Mutations in a minibinder against the ribonuclease P protein component

The target was the ribonuclease P protein component from the Terrabacteria group: MKKKFRVRRADEFQQIMRNKRFVATGSFVVYTKKKQEEHARVGISVPKKLGNAVVRNKTKRQVREMLRVIHVIEGNFDLIIIVRKKYFTQSYIQNQKDLEKLIKKVKIDSDV

The starting binder was: QELTEDEIQEYVVLGMQALERIVEGLGELPSEDVLARRFAAIMKEIEAQVESEADRERMRRRAEEYKDDLPEVMKLAVREARARRQ

The predicted pose of the binder on its target:
């Protein structure tokens, strides 16, 4: 089998990765877009299938507090954070670590 | 040689980004079934780059963990694509 076809597909996939819009880890998927304002804007999405309004609002409050501690500012991208089902099977501390790791990856990818 | 967990994760993210590119081009959100089927097809193409069946299975398992996230993630992609065209 000739690697020409696989190399061509790999090149296509590499081009997609160079224009990265998603970063994912653990309990979150983060969508990044070009910053529209002087300060980064952060949205939090908790899919309706993950819980009722009480659960979803509590989750949003928790994530906002994690973001405050991480000091999520600075960069050319606004962030939209999507909470995954795994969030509800992990501790608050583990979720915070997942979010910190994810935000660091977003900043590194932005600067490159 | 075994893929690291980070490598497995990056292959799954690649699949999600390839799906987002397709959905962005359509300009509307396909059904959840269509999203799941297209994602599986994309992941099968990505798996072709991996020799080990054990690692391919790890990729399939990780991709399955993200399947339920696709509707919300792709809905966001459509919304943002429409905003850029305004």
């Amino acid at each position: 089998m000739k690697k020409k076809f696989r190399v061509r597909r790999a090149d296509e996939f590499q081009q997609i990765m160079r224009n990265k819009r998603f970063v994912a880890t653990g309990s979150f998927v983060v969508y990044t877009k070009k910053k529209q304002e002087e300060h980064a804007r952060v949205g939090i999405s908790v899919p309706k299938k993950l819980g009722n309004a009480v659960v979803r609002n509590k989750t949003k409050r928790q994530v906002r507090e994690m973001l405050r501690v991480i000091h999520v500012i600075e960069g050319n991208f606004d962030l939209i954070i999507i909470v995954r089902k795994k969030y509800f099977t992990q501790s608050y501390i583990q979720n915070q670590k997942d979010l910190e790791k994810l935000i660091k990856k977003v900043k590194i990818d932005s600067d490159v | 040689q075994e893929l690291t967990e980070d490598e497995i994760q990056e292959y799954v993210v690649l699949g999600m980004q390839a799906l987002e590119r397709i959905v962005e081009g359509l300009g509307e959100l396909p059904s959840e079934d269509v999203l799941a089927r297209r994602f599986a097809a994309i992941m099968k193409e990505i798996e072709a780059q991996v020799e080990s069946e054990a690692d391919r299975e790890r990729m399939r398992r990780r991709a399955e963990e993200y399947k339920d996230d696709l509707p919300e993630v792709m809905k966001l992609a459509v919304r943002e694509a429409r905003a850029r065209r305004q």

All structures and effects on binding described here were predicted by a model, not measured in a laboratory.

Y66Q, in the binder's third helix, came out far behind the starting design, which served as the reference. The tyrosine had rested against target A24, V29 and R84, whereas the glutamine variant could not be placed reliably. A broad ring probably suited these small hydrophobic residues and the arginine's long side chain better than a flexible amide did.

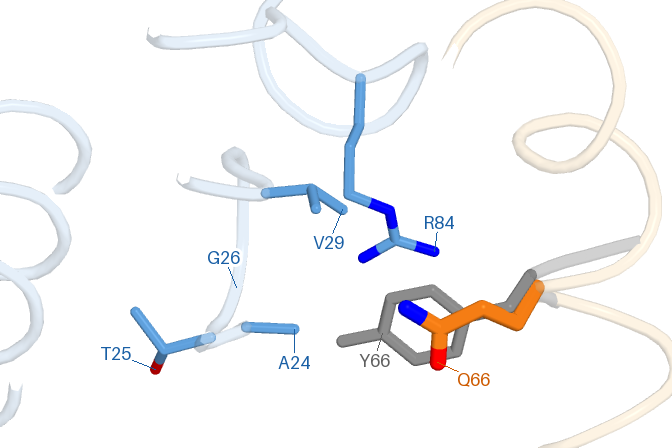
Y66Q laid onto the reference pose, with the old side chain gray, the new one orange and target A24, V29 and R84 blue. In every panel, a dashed line is a polar contact in that particular model; the text counts only contacts that most of the models share.

E10L, in the first helix, also fell far behind in the prediction. The glutamate had formed salt bridges with target K20 and K105, and with leucine the binder's position became uncertain. The likely cost was the loss of a negative charge between two lysines.

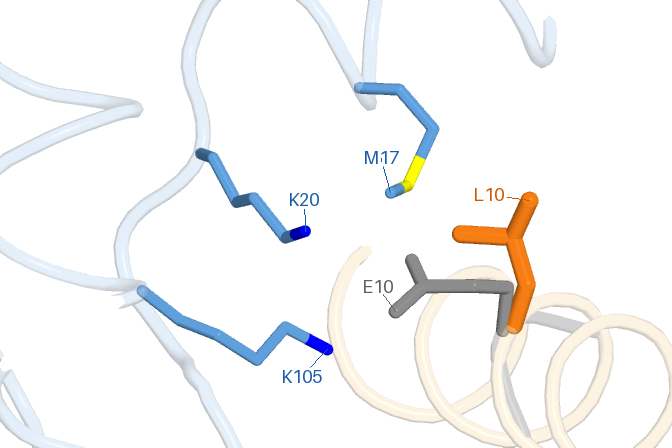
E10L laid onto the reference pose, beside target M17, K20 and K105.

The double mutation R21L/A77Y ended far behind the reference. Binder R21, in the first helix, had leaned on target I16, while A77, in the third, had only grazed target Y31. No dependable complex emerged, so neither the shorter side chain at 21 nor the bulkier one at 77 could be singled out.

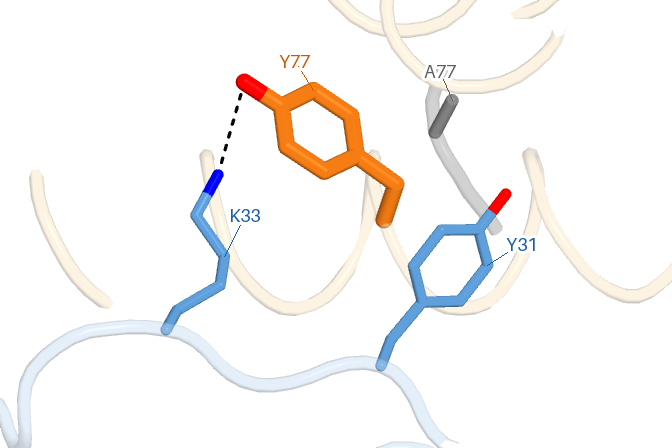
The A77Y mutation with target Y31 and K33.

The prediction put E10W far behind as well. It removed the salt bridges to target K20 and K105 and gave no trustworthy binding arrangement. Since a large aromatic ring failed much as leucine had, the position seemed to need charge more than hydrophobic surface.

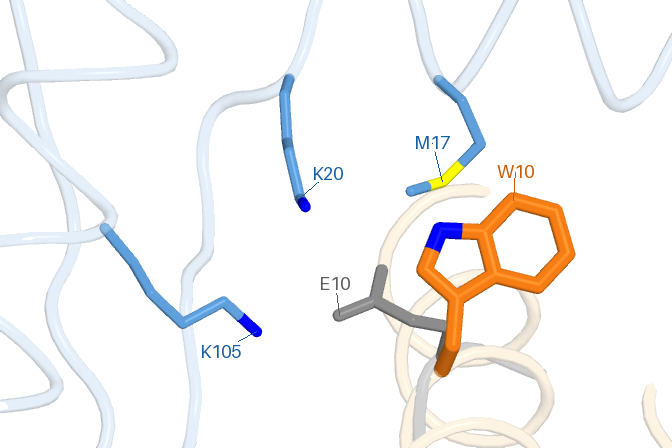
E10W laid onto the reference pose, near target M17, K20 and K105.

Y66E trailed the reference by a wide margin. The ring that had covered target A24, V29 and R84 was gone, and the model could not settle on a complex. Glutamate could in principle have paired with the arginine, but that was apparently no substitute for aromatic packing.

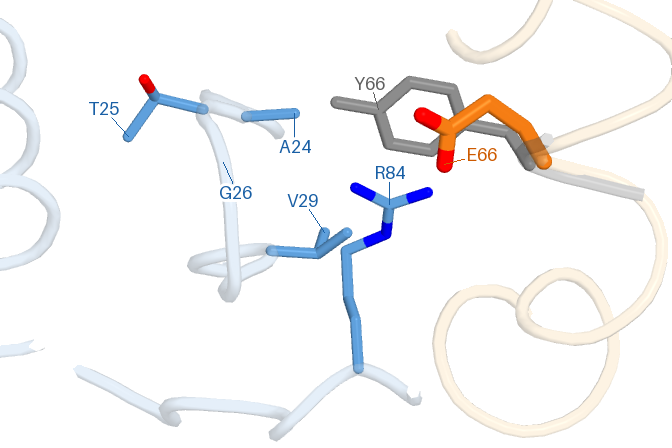
Y66E laid onto the reference pose, with target A24, V29 and R84.

E20W, in the first helix, came out ahead in the prediction and became the new reference. The glutamate had lain against target R21 and F22, and tryptophan kept both contacts while reaching Y31. Elsewhere, binder Q17 picked up target I16, and binder E80 gained a hydrogen bond to target Y31 while losing its packing against K33. This aromatic patch may have preferred an uncharged neighbour, although the benefit of adding a ring could not be separated from that of removing the carboxylate.

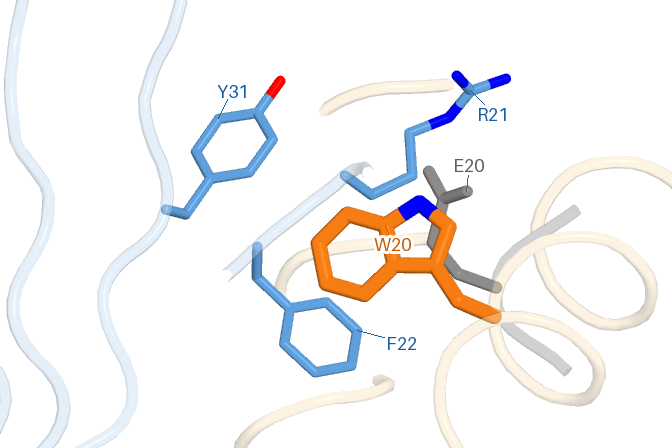
E20W with target R21, F22 and Y31.

Q17N, a helical turn away, finished about level with the reference and was not kept. The shorter amide lost contact with target I16 but still touched K20 and F22 and hydrogen bonded to the backbone of target R21 and F22. Those preserved bonds probably explained why it made so little difference here.

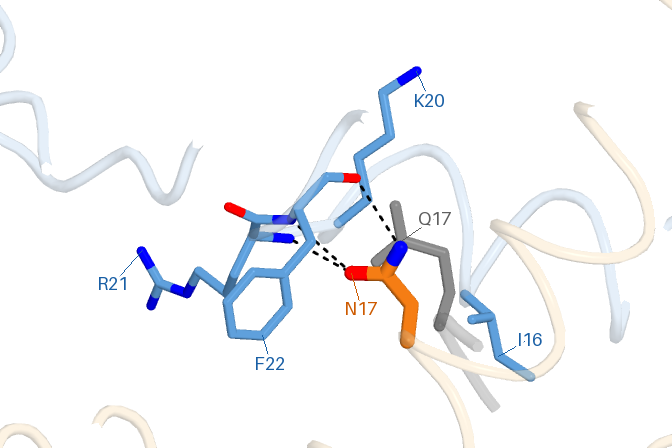
Q17N with target I16, K20, R21 and F22.

At the next position along, A18Q came out behind. Alanine and glutamine each only brushed target I16, so the longer side chain added little. Binder Q17 traded its hydrogen bond to the backbone of target F22 for one to that of N19, and binder E80 lost its bond to target Y31. The penalty may therefore have been indirect.

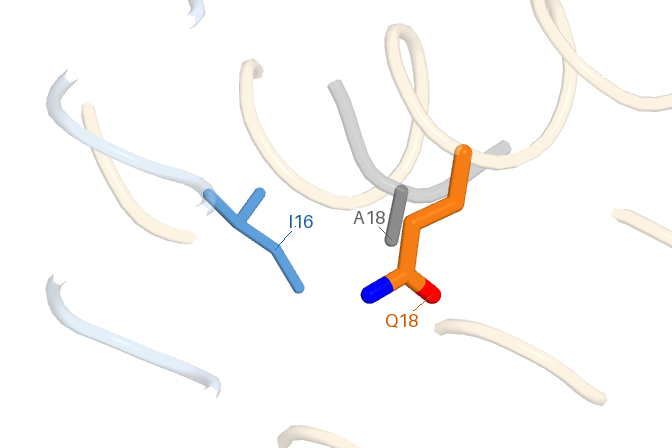
A18Q beside target I16.

Q17N/R21Y moved ahead in the prediction, and both mutations joined W20 in the reference. N17 again gave up target I16 while holding its backbone hydrogen bonds. Where the binder's arginine had rested only on target I16, the tyrosine also met target R21 and hydrogen bonded to the backbone of N19. Binder E72 lost contact with target I82. Because Q17N alone had been neutral, the tyrosine's mix of packing and hydrogen bonding was the likelier source of the gain, though the two mutations may have cooperated.

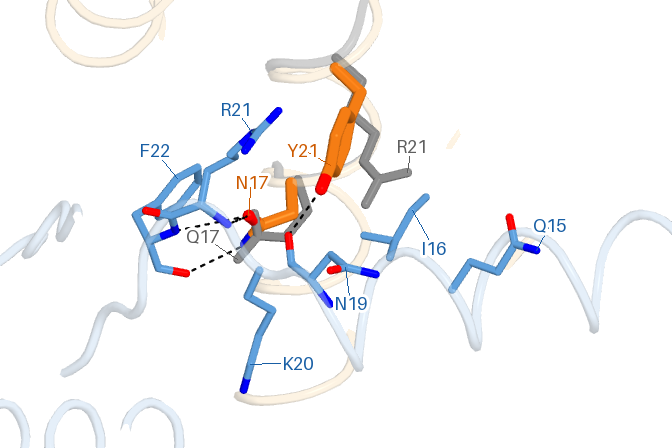
Q17N/R21Y with target I16, N19, K20, R21 and F22.

E45L, in the second helix, dropped behind this new reference. A salt bridge to target R9 gave way to a glancing contact with F13. The leucine presumably buried too little surface to repay the lost charge pair.

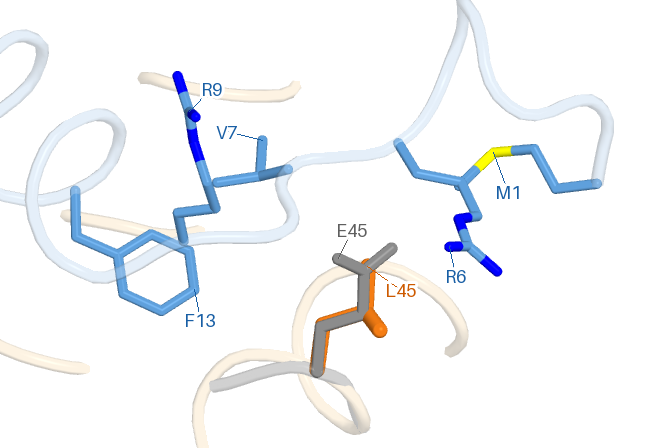
E45L with target R6, R9 and F13.

Y66Q, now made in the updated reference, again landed far behind. This time the contacts could be read: tyrosine had sat firmly against target A24 and R84, but glutamine only skimmed those two and V29. The backbone hydrogen bond from binder E65 to target R84 also disappeared, although binder E72 regained target I82. This suggested that the ring both filled the site and helped hold the arginine in place.

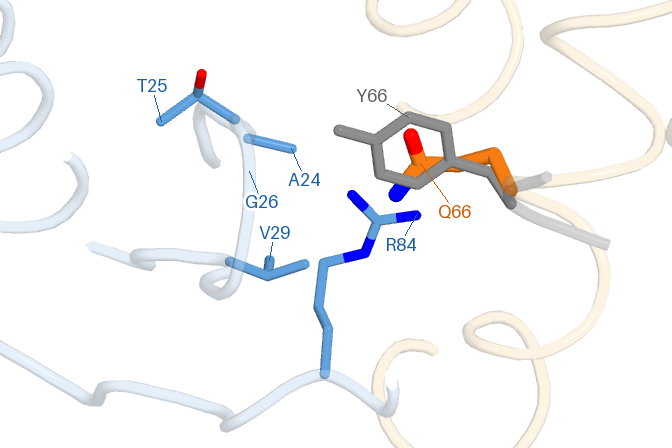
Y66Q with target A24, V29 and R84.

With L14H/E80D, the binder came out far behind in the prediction. L14, in the first helix, had nestled among target F13, I16 and M17, of which histidine retained only I16. In the third helix, aspartate at 80 stayed against target Y31 and hydrogen bonded to it, but lacked the glutamate's salt bridge to K33. Poorer hydrophobic packing, the missing charge pair or both could have been responsible.

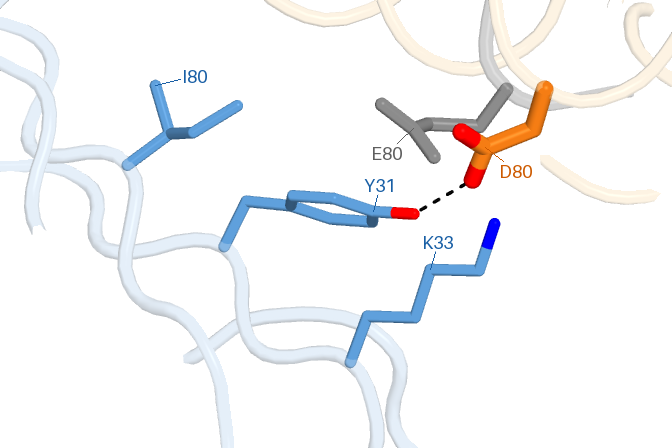
The E80D mutation with target Y31, K33 and I80.

L14W placed behind the reference. Tryptophan kept the leucine's contacts with target F13, I16 and M17 and added E12, so the contacts alone did not explain the result. A compact aliphatic side chain may simply have fitted this helical surface better than a rigid ring.

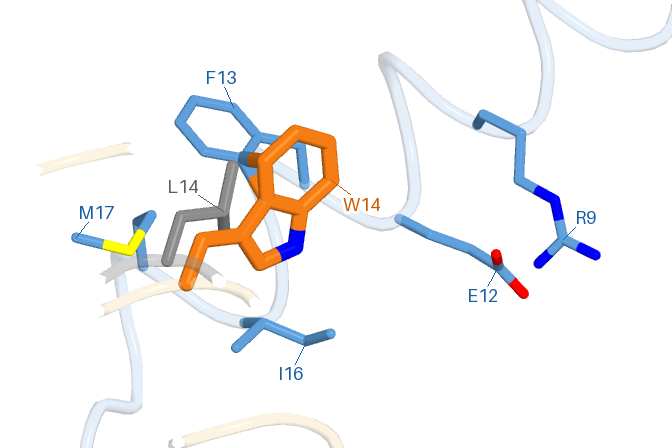
L14W with target E12, F13, I16 and M17.

W20A pulled ahead in the prediction and was carried forward as the reference. Of the tryptophan's partners, target R21, F22 and Y31, alanine kept only F22. Its surroundings shifted too: binder M16 moved from target F22 to V29, binder A77 closed onto F22, binder N17 stopped packing against that ring, and binder E10 lost its salt bridge to target K20. The small side chain may have let the helices settle more comfortably around F22. The earlier gain from tryptophan thus probably owed more to removing glutamate than to adding bulk.

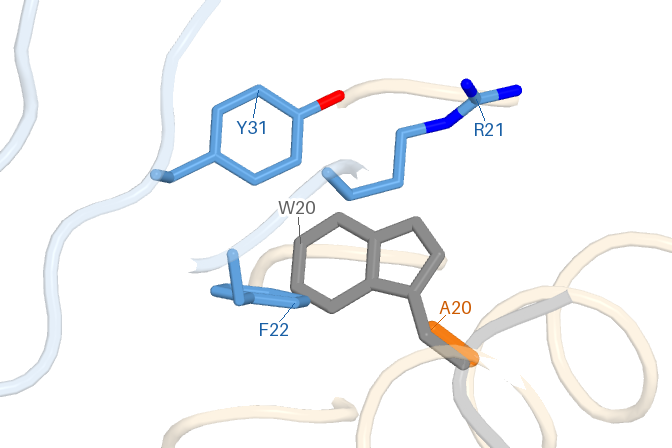
W20A with target R21, F22 and Y31.

N17Q, which restored the starting residue, came out behind. Glutamine kept the contact with target K20 and the hydrogen bonds to the backbone of target R21 and F22, and it added packing against F22. Binder E80 gained target I80, but binder M16 lost V29. The two amides had been level when the binder carried W20 and R21, so the preference for asparagine seemed to depend on its neighbours, perhaps because the longer chain disturbed the fit around A20.

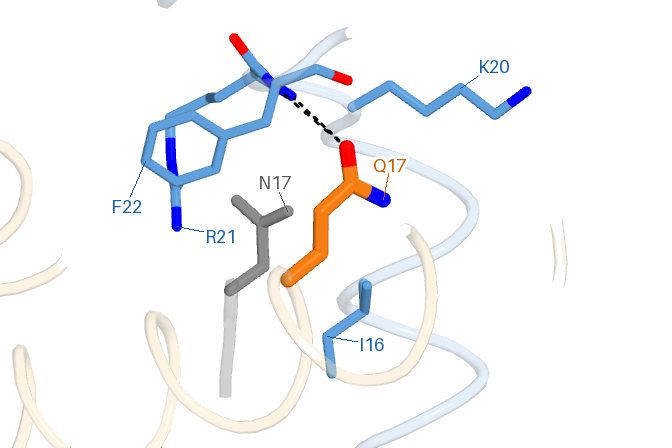
N17Q with target I16, K20, R21 and F22.

Y66H/L76E, both in the third helix, fell far behind the reference. Y66 had covered target A24 and R84, L76 had tucked against target Y31, I80 and I82, and the variant had no reliable placement. A smaller, more polar ring at 66 and a charge facing a hydrophobic patch at 76 were each plausible causes, but their effects could not be separated.

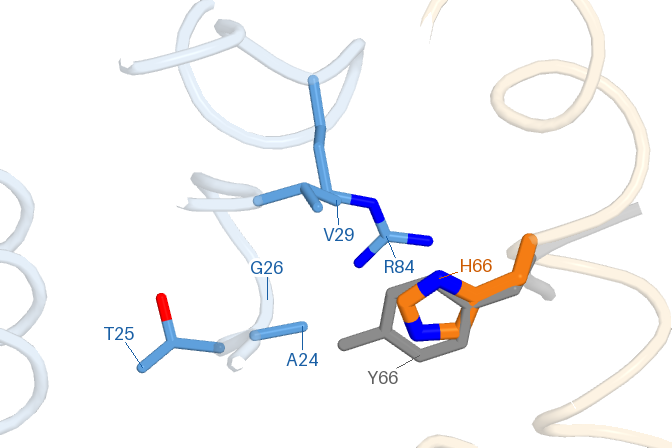
The Y66H mutation with target A24, V29 and R84.

The best design overall was the one produced by W20A. It differed from the start by Q17N/E20A/R21Y, came out far ahead of it in the prediction and had a confidently modelled interface.

Its sequence was: QELTEDEIQEYVVLGMNALAYIVEGLGELPSEDVLARRFAAIMKEIEAQVESEADRERMRRRAEEYKDDLPEVMKLAVREARARRQ

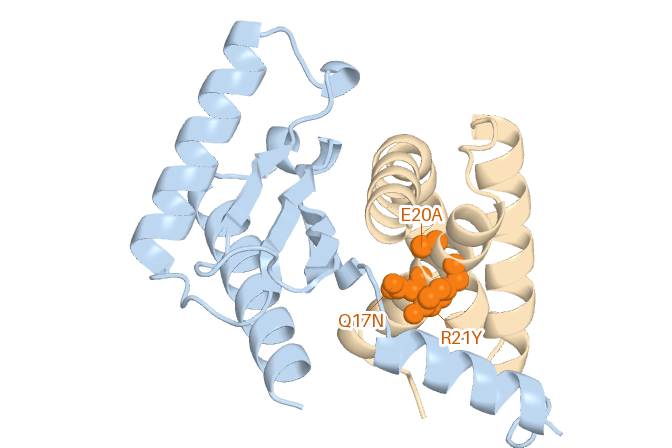
The whole final complex, with the target pale blue, the binder pale orange and the side chains of Q17N/E20A/R21Y as orange spheres.

Taken together, the predictions favored a binder whose first and third helices covered the target's hydrophobic patches, with acidic residues facing the surrounding lysines and arginines. The clearest requirements were tyrosine at 66, against target A24 and R84, and glutamate at 10, which ended up paired with target K105. Leucine was preferred at 14 for target F13, I16 and M17, as was glutamate at 45, whose partner in the final model was target R6. Binder L76 on the target's hydrophobic strand residues, D69 with target R84 and E80 with target K33 fitted the same pattern, though none was changed alone.

Along the target stretch from N19 to F22, predicted binding was best with a short amide at binder position 17 and a tyrosine at 21, both hydrogen bonding to backbone, and with alanine at 18 and 20. The predictions disfavored trading salt bridges for hydrophobic side chains, replacing the ring at 66 with an amide or an acid, and adding bulk at 14 or 18. They also did not reward extra contact for its own sake, since tryptophan touched more of the target at both 14 and 20 yet ranked behind a smaller residue.